Engineer: The target is the terminase small subunit: MARAPKPPVYLNAIAAEQWKSKAKLLNERDDLSPADWNNLELYCVNYAIYRKAIEDIERRGFAVEGSRGAATSNPSLKAKADAEKIMIKMSSLLGFDPVSRRRNPVETEAEDELDRL

The starting minibinder is: GLTKKEYKAMLKELLAEFVKNMTKALKELKKLAKKVDSKEDKEKAIEAFIKTADKIDNDFDNAVAIALALYKAN

Here is the predicted structure of the unmutated complex.
């Protein structure tokens, strides 16, 4: 039985813990492929981005002062949203979501619409 | 418009391309992260990945929106 790979060294501690937790789940499956480890790495990179963006929003709030003195949106809001979108796609590919584990998020959305006809 | 079979085939192709391009972006991040020691340089590598990944994800979402519109036009 092969051991799960260690967290990539460039991940921060929060993302490395996410890797360890999810790697255990993947390693218990009987149908692993090299693509699963690559997809987990993509998931964890975006998780690190997501968590760093949340920390910045907690520190600076949703609006920051622009050069004209008016409030402007915290750029970490976009970074959070973008990372979250990618995490959802990778989670679906990895089968972490019981509802969508069979399909990618896009195919799941399309199937849901067709099922409602 | 697209049939259901054609729509599913397009989504499968789009998803494969998304994974391929994201994998390429990840490989570039890993190469850059390996070469640098400082926190600031590692953050720069991550920022380059964010920019590339955002483009890949937006291109995917746009292509999916077009495919969905063509399917619904039936």
């Amino acid at each position: 039985m092969a051991r799960a790979p260690k967290p990539p060294v460039y991940l921060n501690a929060i993302a490395a813990e996410q890797w360890k937790s999810k790697a255990k789940l993947l390693n218990e499956r009987d149908d692993l492929s090299p693509a699963d480890w690559n997809n987990l790495e993509l998931y964890c990179v975006n998780y690190a981005i997501y968590r760093k963006a949340i920390e910045d929003i907690e520190r600076r709030g949703f609006a920051v002062e622009g050069s004209r003195g008016a409030a402007t949106s915290n750029p970490s809001l976009k970074a959070k949203a973008d990372a979250e979108k990618i995490m959802i796609k990778m989670s679906s590919l990895l089968g972490f979501d019981p509802v969508s584990r069979r399909r990618n998020p896009v195919e799941t959305e399309a199937e849901d619409e067709l099922d409602r006809l | 418009g697209l049939t259901k079979k054609e729509y599913k085939a397009m989504l499968k192709e789009l998803l494969a391309e998304f994974v391929k391009n994201m994998t390429k972006a990840l490989k570039e991040l890993k190469k850059l992260a390996k070469k640098v020691d400082s926190k600031e340089d590692k953050e720069k590598a991550i920022e380059a990945f964010i920019k590339t990944a955002d483009k890949i994800d937006n291109d995917f979402d746009n292509a999916v929106a077009i495919a969905l519109a063509l399917y619904k036009a039936n």

Analyst: All structures and outcomes here are computed predictions, untested by experiment.

Engineer: In the binder's first helix, F18 rests against target K89, V19 grazes target N39 and L93, and L26 lies against target E41 and L42. With F18->Q, V19->W and L26->R, would predicted binding get stronger?

Analyst: No, it would weaken sharply, so the start remains the incumbent. No reliable bound arrangement emerges. Making two hydrophobic contact residues polar probably hurts, but the three edits cannot be separated.

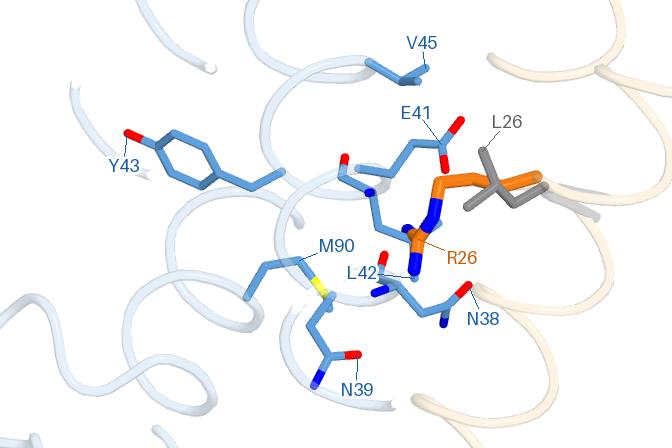
L26->R overlaid on the incumbent's pose, with the old side chain gray, the new one orange, and target residues including E41, L42 and V45 blue. The close-ups each come from a single predicted structure, whose polar contacts are dashed; the text goes by what most predictions agree on, which may be fewer bonds.

Engineer: In the second helix, binder I50 touches target I49, while V64 has no lasting contact. Would I50->V with V64->F leave binding unaffected?

Analyst: No, predicted binding would drop. V50 still meets target I49, and F64 reaches target L114 and L117. The shorter valine may cover its partner less well, or the ring may fit awkwardly; the contacts don't settle it.

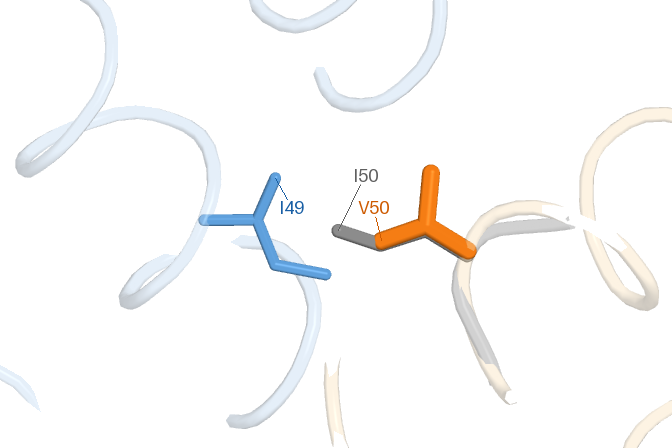
I50->V beside target I49.

Engineer: Also in that helix, binder F49 sits against target L42, V45 and I49, and L68 brushes target E113. Does F49->S with L68->V reduce affinity?

Analyst: Yes, predicted affinity falls greatly, and the binder has no dependable placement. I suspect that little serine leaves the hydrophobic patch uncovered, though that edit isn't isolated.

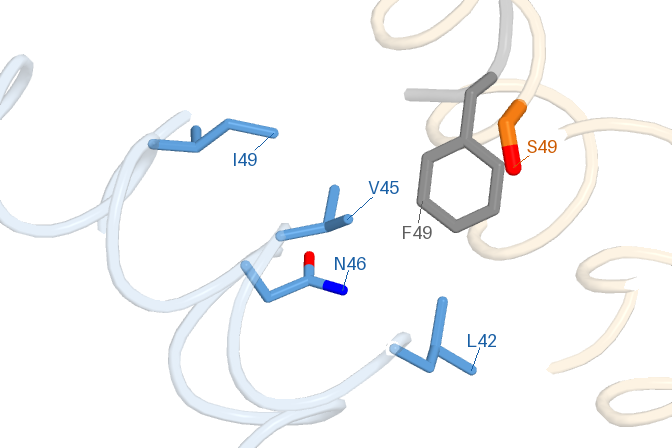
F49->S with target L42, V45, N46 and I49.

Engineer: Binder L26 contacts target E41 and L42, while A48 in the second helix has no steady partner. Will L26->A with A48->V let the binder engage more strongly?

Analyst: No, far less strongly in the prediction, with no convincing complex. Alanine is probably too short to fill leucine's space, although A48->V could contribute.

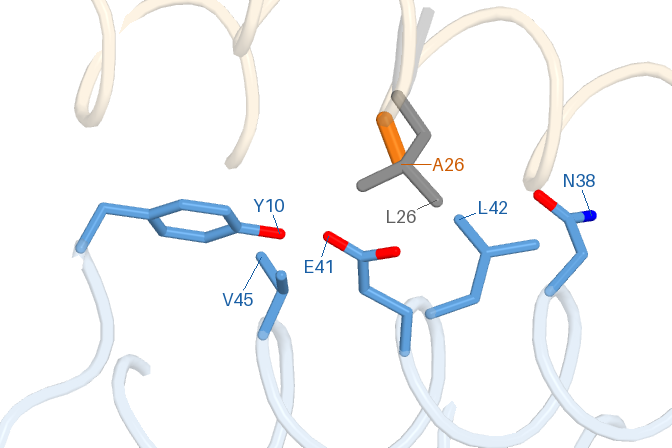
L26->A overlaid on the incumbent's pose, near target E41, L42 and V45.

Engineer: Binder D57, in the second helix, forms salt bridges with target K85 and K89 and leans on I86. If the binder carried D57->H, would binding get stronger?

Analyst: No, it is predicted to weaken greatly, and the binder's placement becomes uncertain. This lone edit suggests that the lysines need a compact, negative partner. Histidine is bulkier and mostly neutral.

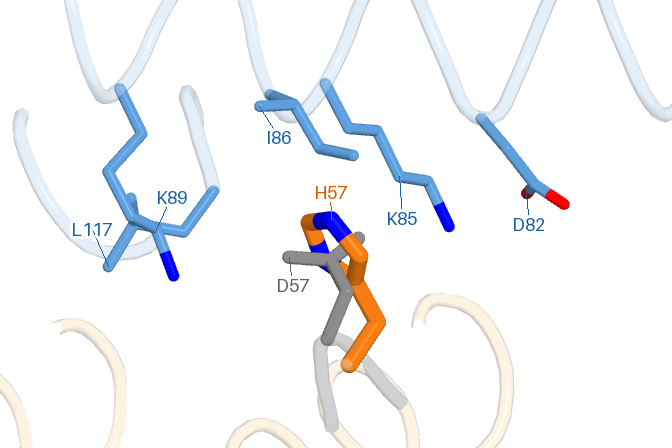
D57->H among target D82, K85, I86 and K89.

Engineer: In the first helix, binder K4 touches target L114, and M22 lies against target L42 and I86. Is it true that K4->N with M22->L would leave binding unaffected?

Analyst: No, predicted binding would rise, and both edits enter the incumbent. N4 has no lasting contact, and L22 keeps only target L42, so the contacts don't explain the gain. Leucine, being less flexible than methionine, may cost less to hold in place, but either edit could be responsible.

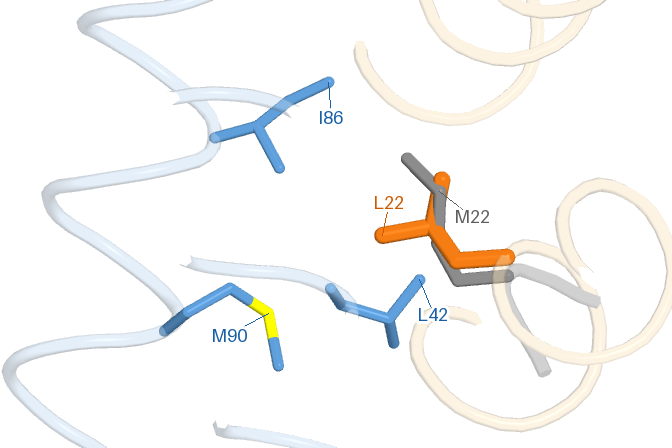
M22->L near target L42, I86 and M90.

Engineer: Binder L22 now meets target L42, L26 meets target E41 and L42, and D57 pairs with target K85 and K89 while touching I86. Do L22->A, L26->F and D57->I reduce affinity?

Analyst: Yes, computed affinity drops steeply, with no trustworthy bound structure. Losing the aspartate's charge is a likely cause, given D57->H. A gap at binder position 22 or crowding at 26 could add to it.

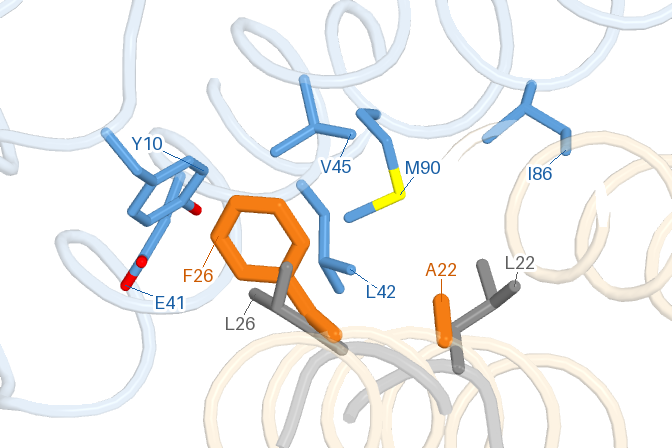
L26->F and L22->A overlaid on the incumbent's pose, near target E41, L42, V45 and I86.

Engineer: Binder T23, in the first helix, nestles against target N38 and hydrogen-bonds to it. Binder Y7 in that helix and T52 in the second have no steady partners. Will Y7->F, T23->R and T52->I make it engage more strongly?

Analyst: No, it is expected to engage much less strongly, and its position is unresolved. A long arginine may be unable to reproduce threonine's close hydrogen bond, though the other edits may share the blame.

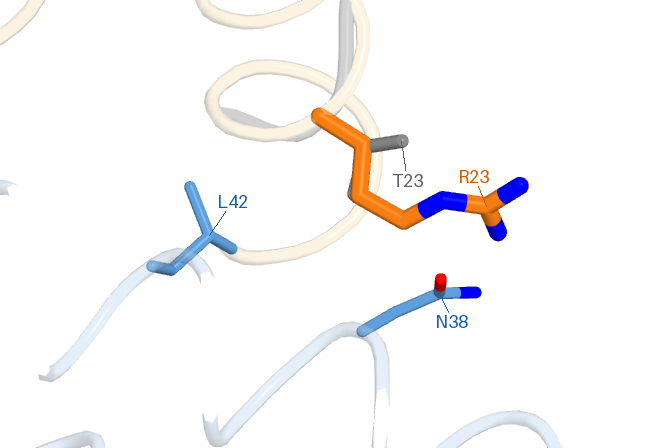
T23->R beside target N38 and L42.

Engineer: Binder I50 rests on target I49, and K72, near the end of the second helix, has no regular contact. With I50->Q and K72->F, would binding get stronger?

Analyst: No, modelled binding would be far weaker, with no clear docking arrangement. Polar glutamine probably suits target I49 poorly. Both variants that replace binder I50 lose ground, but each carries another edit.

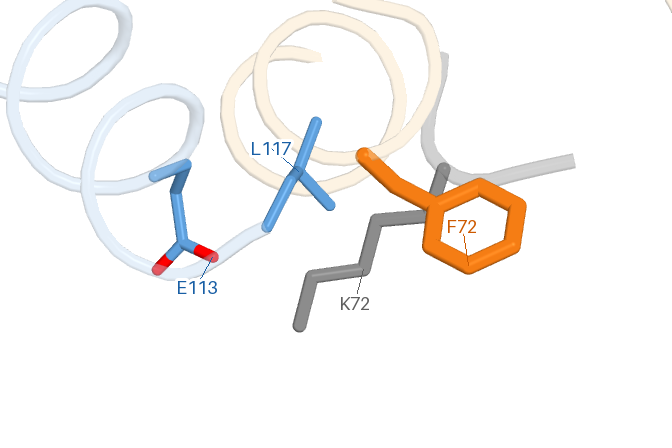
K72->F overlaid on the incumbent's pose, near target E113 and L117.

Engineer: Binder D54, in the second helix, makes a salt bridge with target K78 but also sits near the negative target D82. Would D54->S leave binding unaffected?

Analyst: No, predicted binding would rise, and the incumbent takes on S54. Serine sits against target D82 and hydrogen-bonds to it. Elsewhere, binder L22 gains contact with target I86, and binder N58 loses its hydrogen bond to target K85. Replacing charge repulsion with a hydrogen bond apparently outweighs the lost salt bridge.

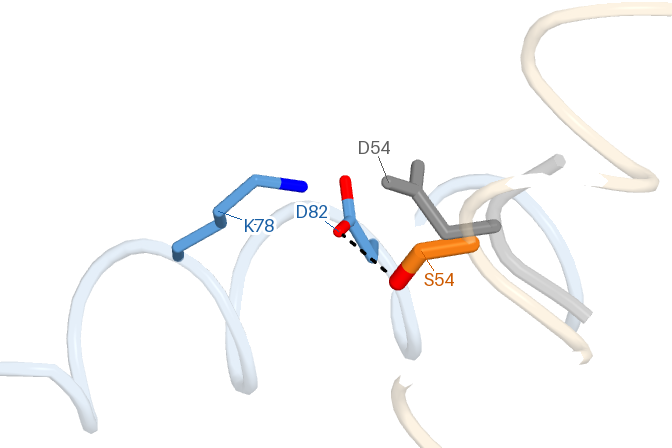
D54->S with target K78 and D82.

Engineer: Along the first helix, binder N4 and A33 have no stable contacts, while L26 touches target E41, L42 and V45 in this incumbent. Do N4->K, L26->M and A33->W reduce affinity?

Analyst: No, they raise predicted affinity, and all three carry forward. W33 lies against target V9 and Y10, M26 keeps target E41 and L42, and K4 finds no steady partner. Binder L29 also gains target Y10, while binder F18 loses target M90. Tryptophan's broad ring plausibly helps by covering the target loop, but no variant isolates it.

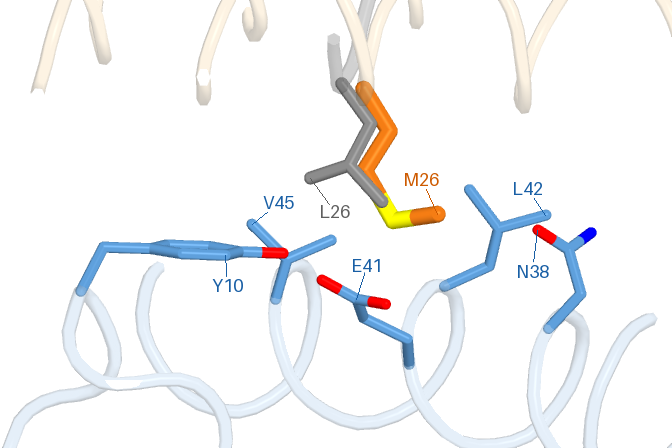
L26->M among target Y10, E41, L42 and V45.

Engineer: Binder D57 still bridges target K85 and K89 and touches I86. Binder K12, in the first helix, and L68 lack steady contacts. Will K12->D, D57->Y and L68->F let it engage more strongly?

Analyst: No, predicted engagement is far weaker, and no credible complex appears. Tyrosine, like histidine and isoleucine, offers the lysines no negative charge. That is the likeliest explanation, although the accompanying edits may matter.

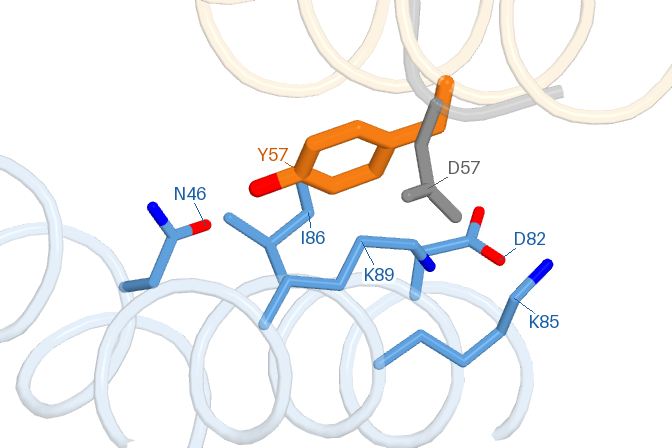
D57->Y overlaid on the incumbent's pose, near target K85, I86 and K89.

Engineer: Binder K8, early in the first helix, only skims target E111 and L114, while K4 and L68 have no lasting partners. With K4->A, K8->R and L68->R, would binding get stronger?

Analyst: No, predicted binding would stay about the same, so the incumbent stays. R8 lies against target E111 and forms a salt bridge, R68 grazes target L114, and A4 has no steady contact. A peripheral salt bridge may earn little because water competes for both charges.

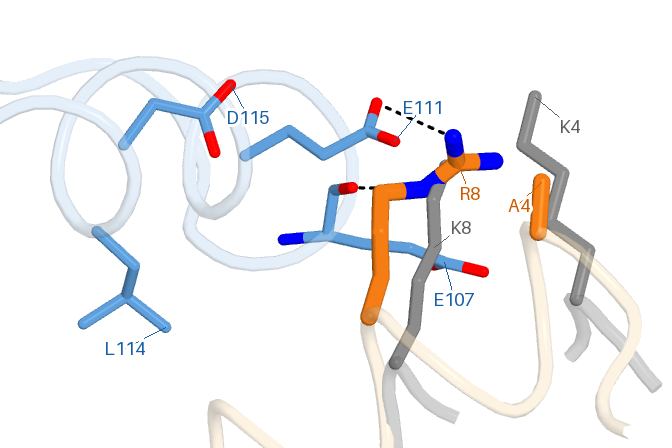
K8->R and K4->A with target E107, E111, L114 and D115.

Engineer: Take that same binder K8, glancing off target E111 and L114. Is it true that K8->E alone would leave binding unaffected?

Analyst: Yes, essentially unaffected in the prediction, and the edit isn't kept. E8 makes no persistent contact. Tolerance of a reversed charge suggests that this position contributes little.

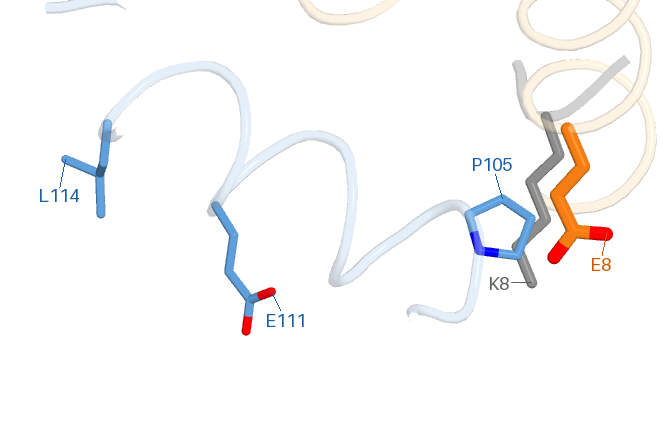
K8->E near target P105, E111 and L114.

Engineer: Binder L22 sits against target L42 and I86. Does L22->D reduce affinity?

Analyst: Yes, predicted affinity falls heavily, and the binder cannot be placed reliably. Aspartate would probably have to shed water to sit against those hydrophobic side chains, which offer its charge nothing in return.

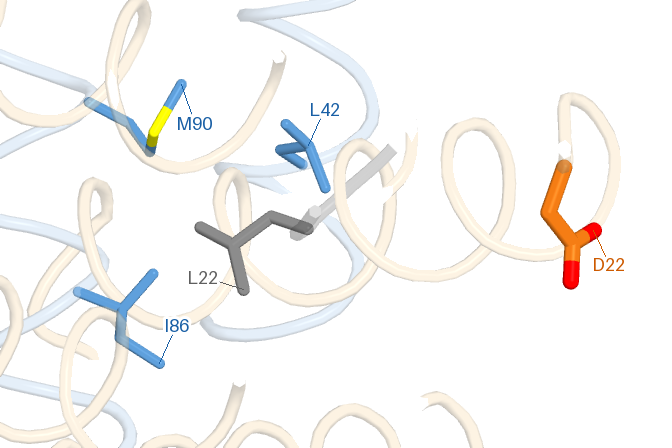
L22->D overlaid on the incumbent's pose, near target L42, I86 and M90.

Engineer: Binder F18 leans on target K89. Will F18->L let the binder engage more strongly?

Analyst: No, about as strongly by prediction, so F18 stays. L18 also rests on target K89. The lysine's hydrocarbon stem seems content with either hydrophobic neighbor, aromatic or not.

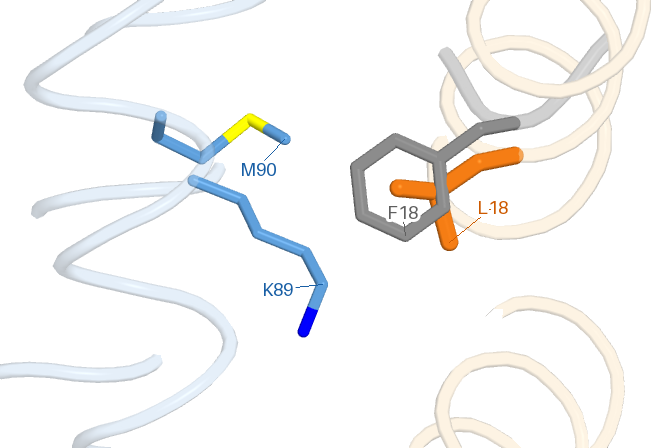
F18->L beside target K89 and M90.

Engineer: Binder M26 lies against target E41 and L42. If the binder carried M26->Q, would binding get stronger?

Analyst: No, it is predicted to weaken greatly. Q26 keeps both partners and even hydrogen-bonds to the backbone of target L42. However, binder K30 no longer packs against target E41, and binder W33 loses target V9. The new bond probably fails to repay the cost of burying a polar amide and loosening nearby contacts.

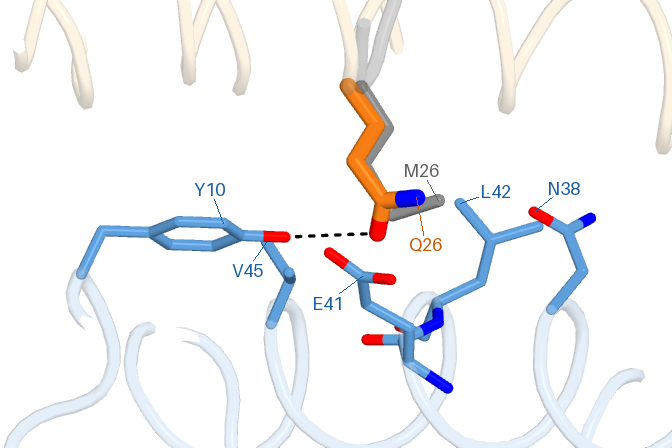
M26->Q among target Y10, N38, E41, L42 and V45.

Engineer: Which design comes out best overall?

Analyst: The incumbent carrying M22->L, L26->M, A33->W and D54->S, with position 4 back to its original lysine. It is predicted to bind far better than the start, and its interface is modelled with confidence.

Its sequence is: GLTKKEYKAMLKELLAEFVKNLTKAMKELKKLWKKVDSKEDKEKAIEAFIKTASKIDNDFDNAVAIALALYKAN

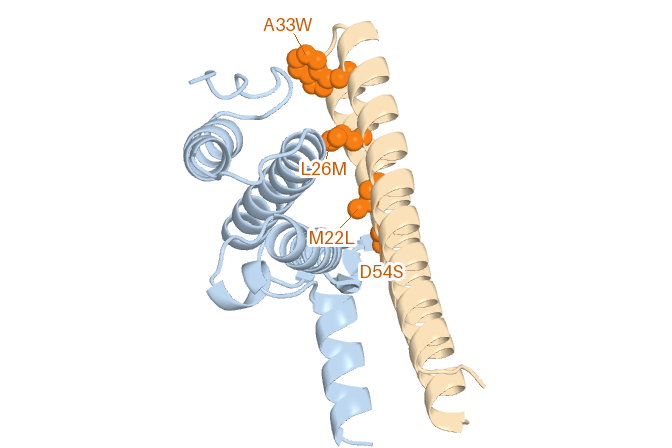
The whole final complex, with the target pale blue, the binder pale orange, and side chains that differ from the start as orange spheres.

Engineer: What does this target want from a binder?

Analyst: The predictions favor hydrophobic cover over target L42, V45, I49 and I86. The binder supplies it with leucine at 22, methionine or leucine at 26, phenylalanine at 49 and isoleucine at 50. Tryptophan at 33 extends that cover to target V9 and Y10. The evidence for 33, 49 and 50 comes only from combined edits. At binder position 18, phenylalanine and leucine serve about equally.

Around that patch, they favor matched polar partners: aspartate at binder 57 for target K85 and K89, and a small, neutral hydrogen-bonding residue, serine, at 54 for target K78 and D82. Binder T23 hydrogen-bonds to target N38 and looks worth preserving. Salt bridges from binder K30 to target E41, binder E43 to target K52, and binder D61 to target K85 and K89 also appear, though no variant tests them.

The predictions disfavor charged or polar side chains at binder 22 and 26, replacing the aspartate at 57, and an acid at 54 beside target D82. Shrinking the central hydrophobic residues also looks costly, while changing the charge at binder position 8 makes little predicted difference.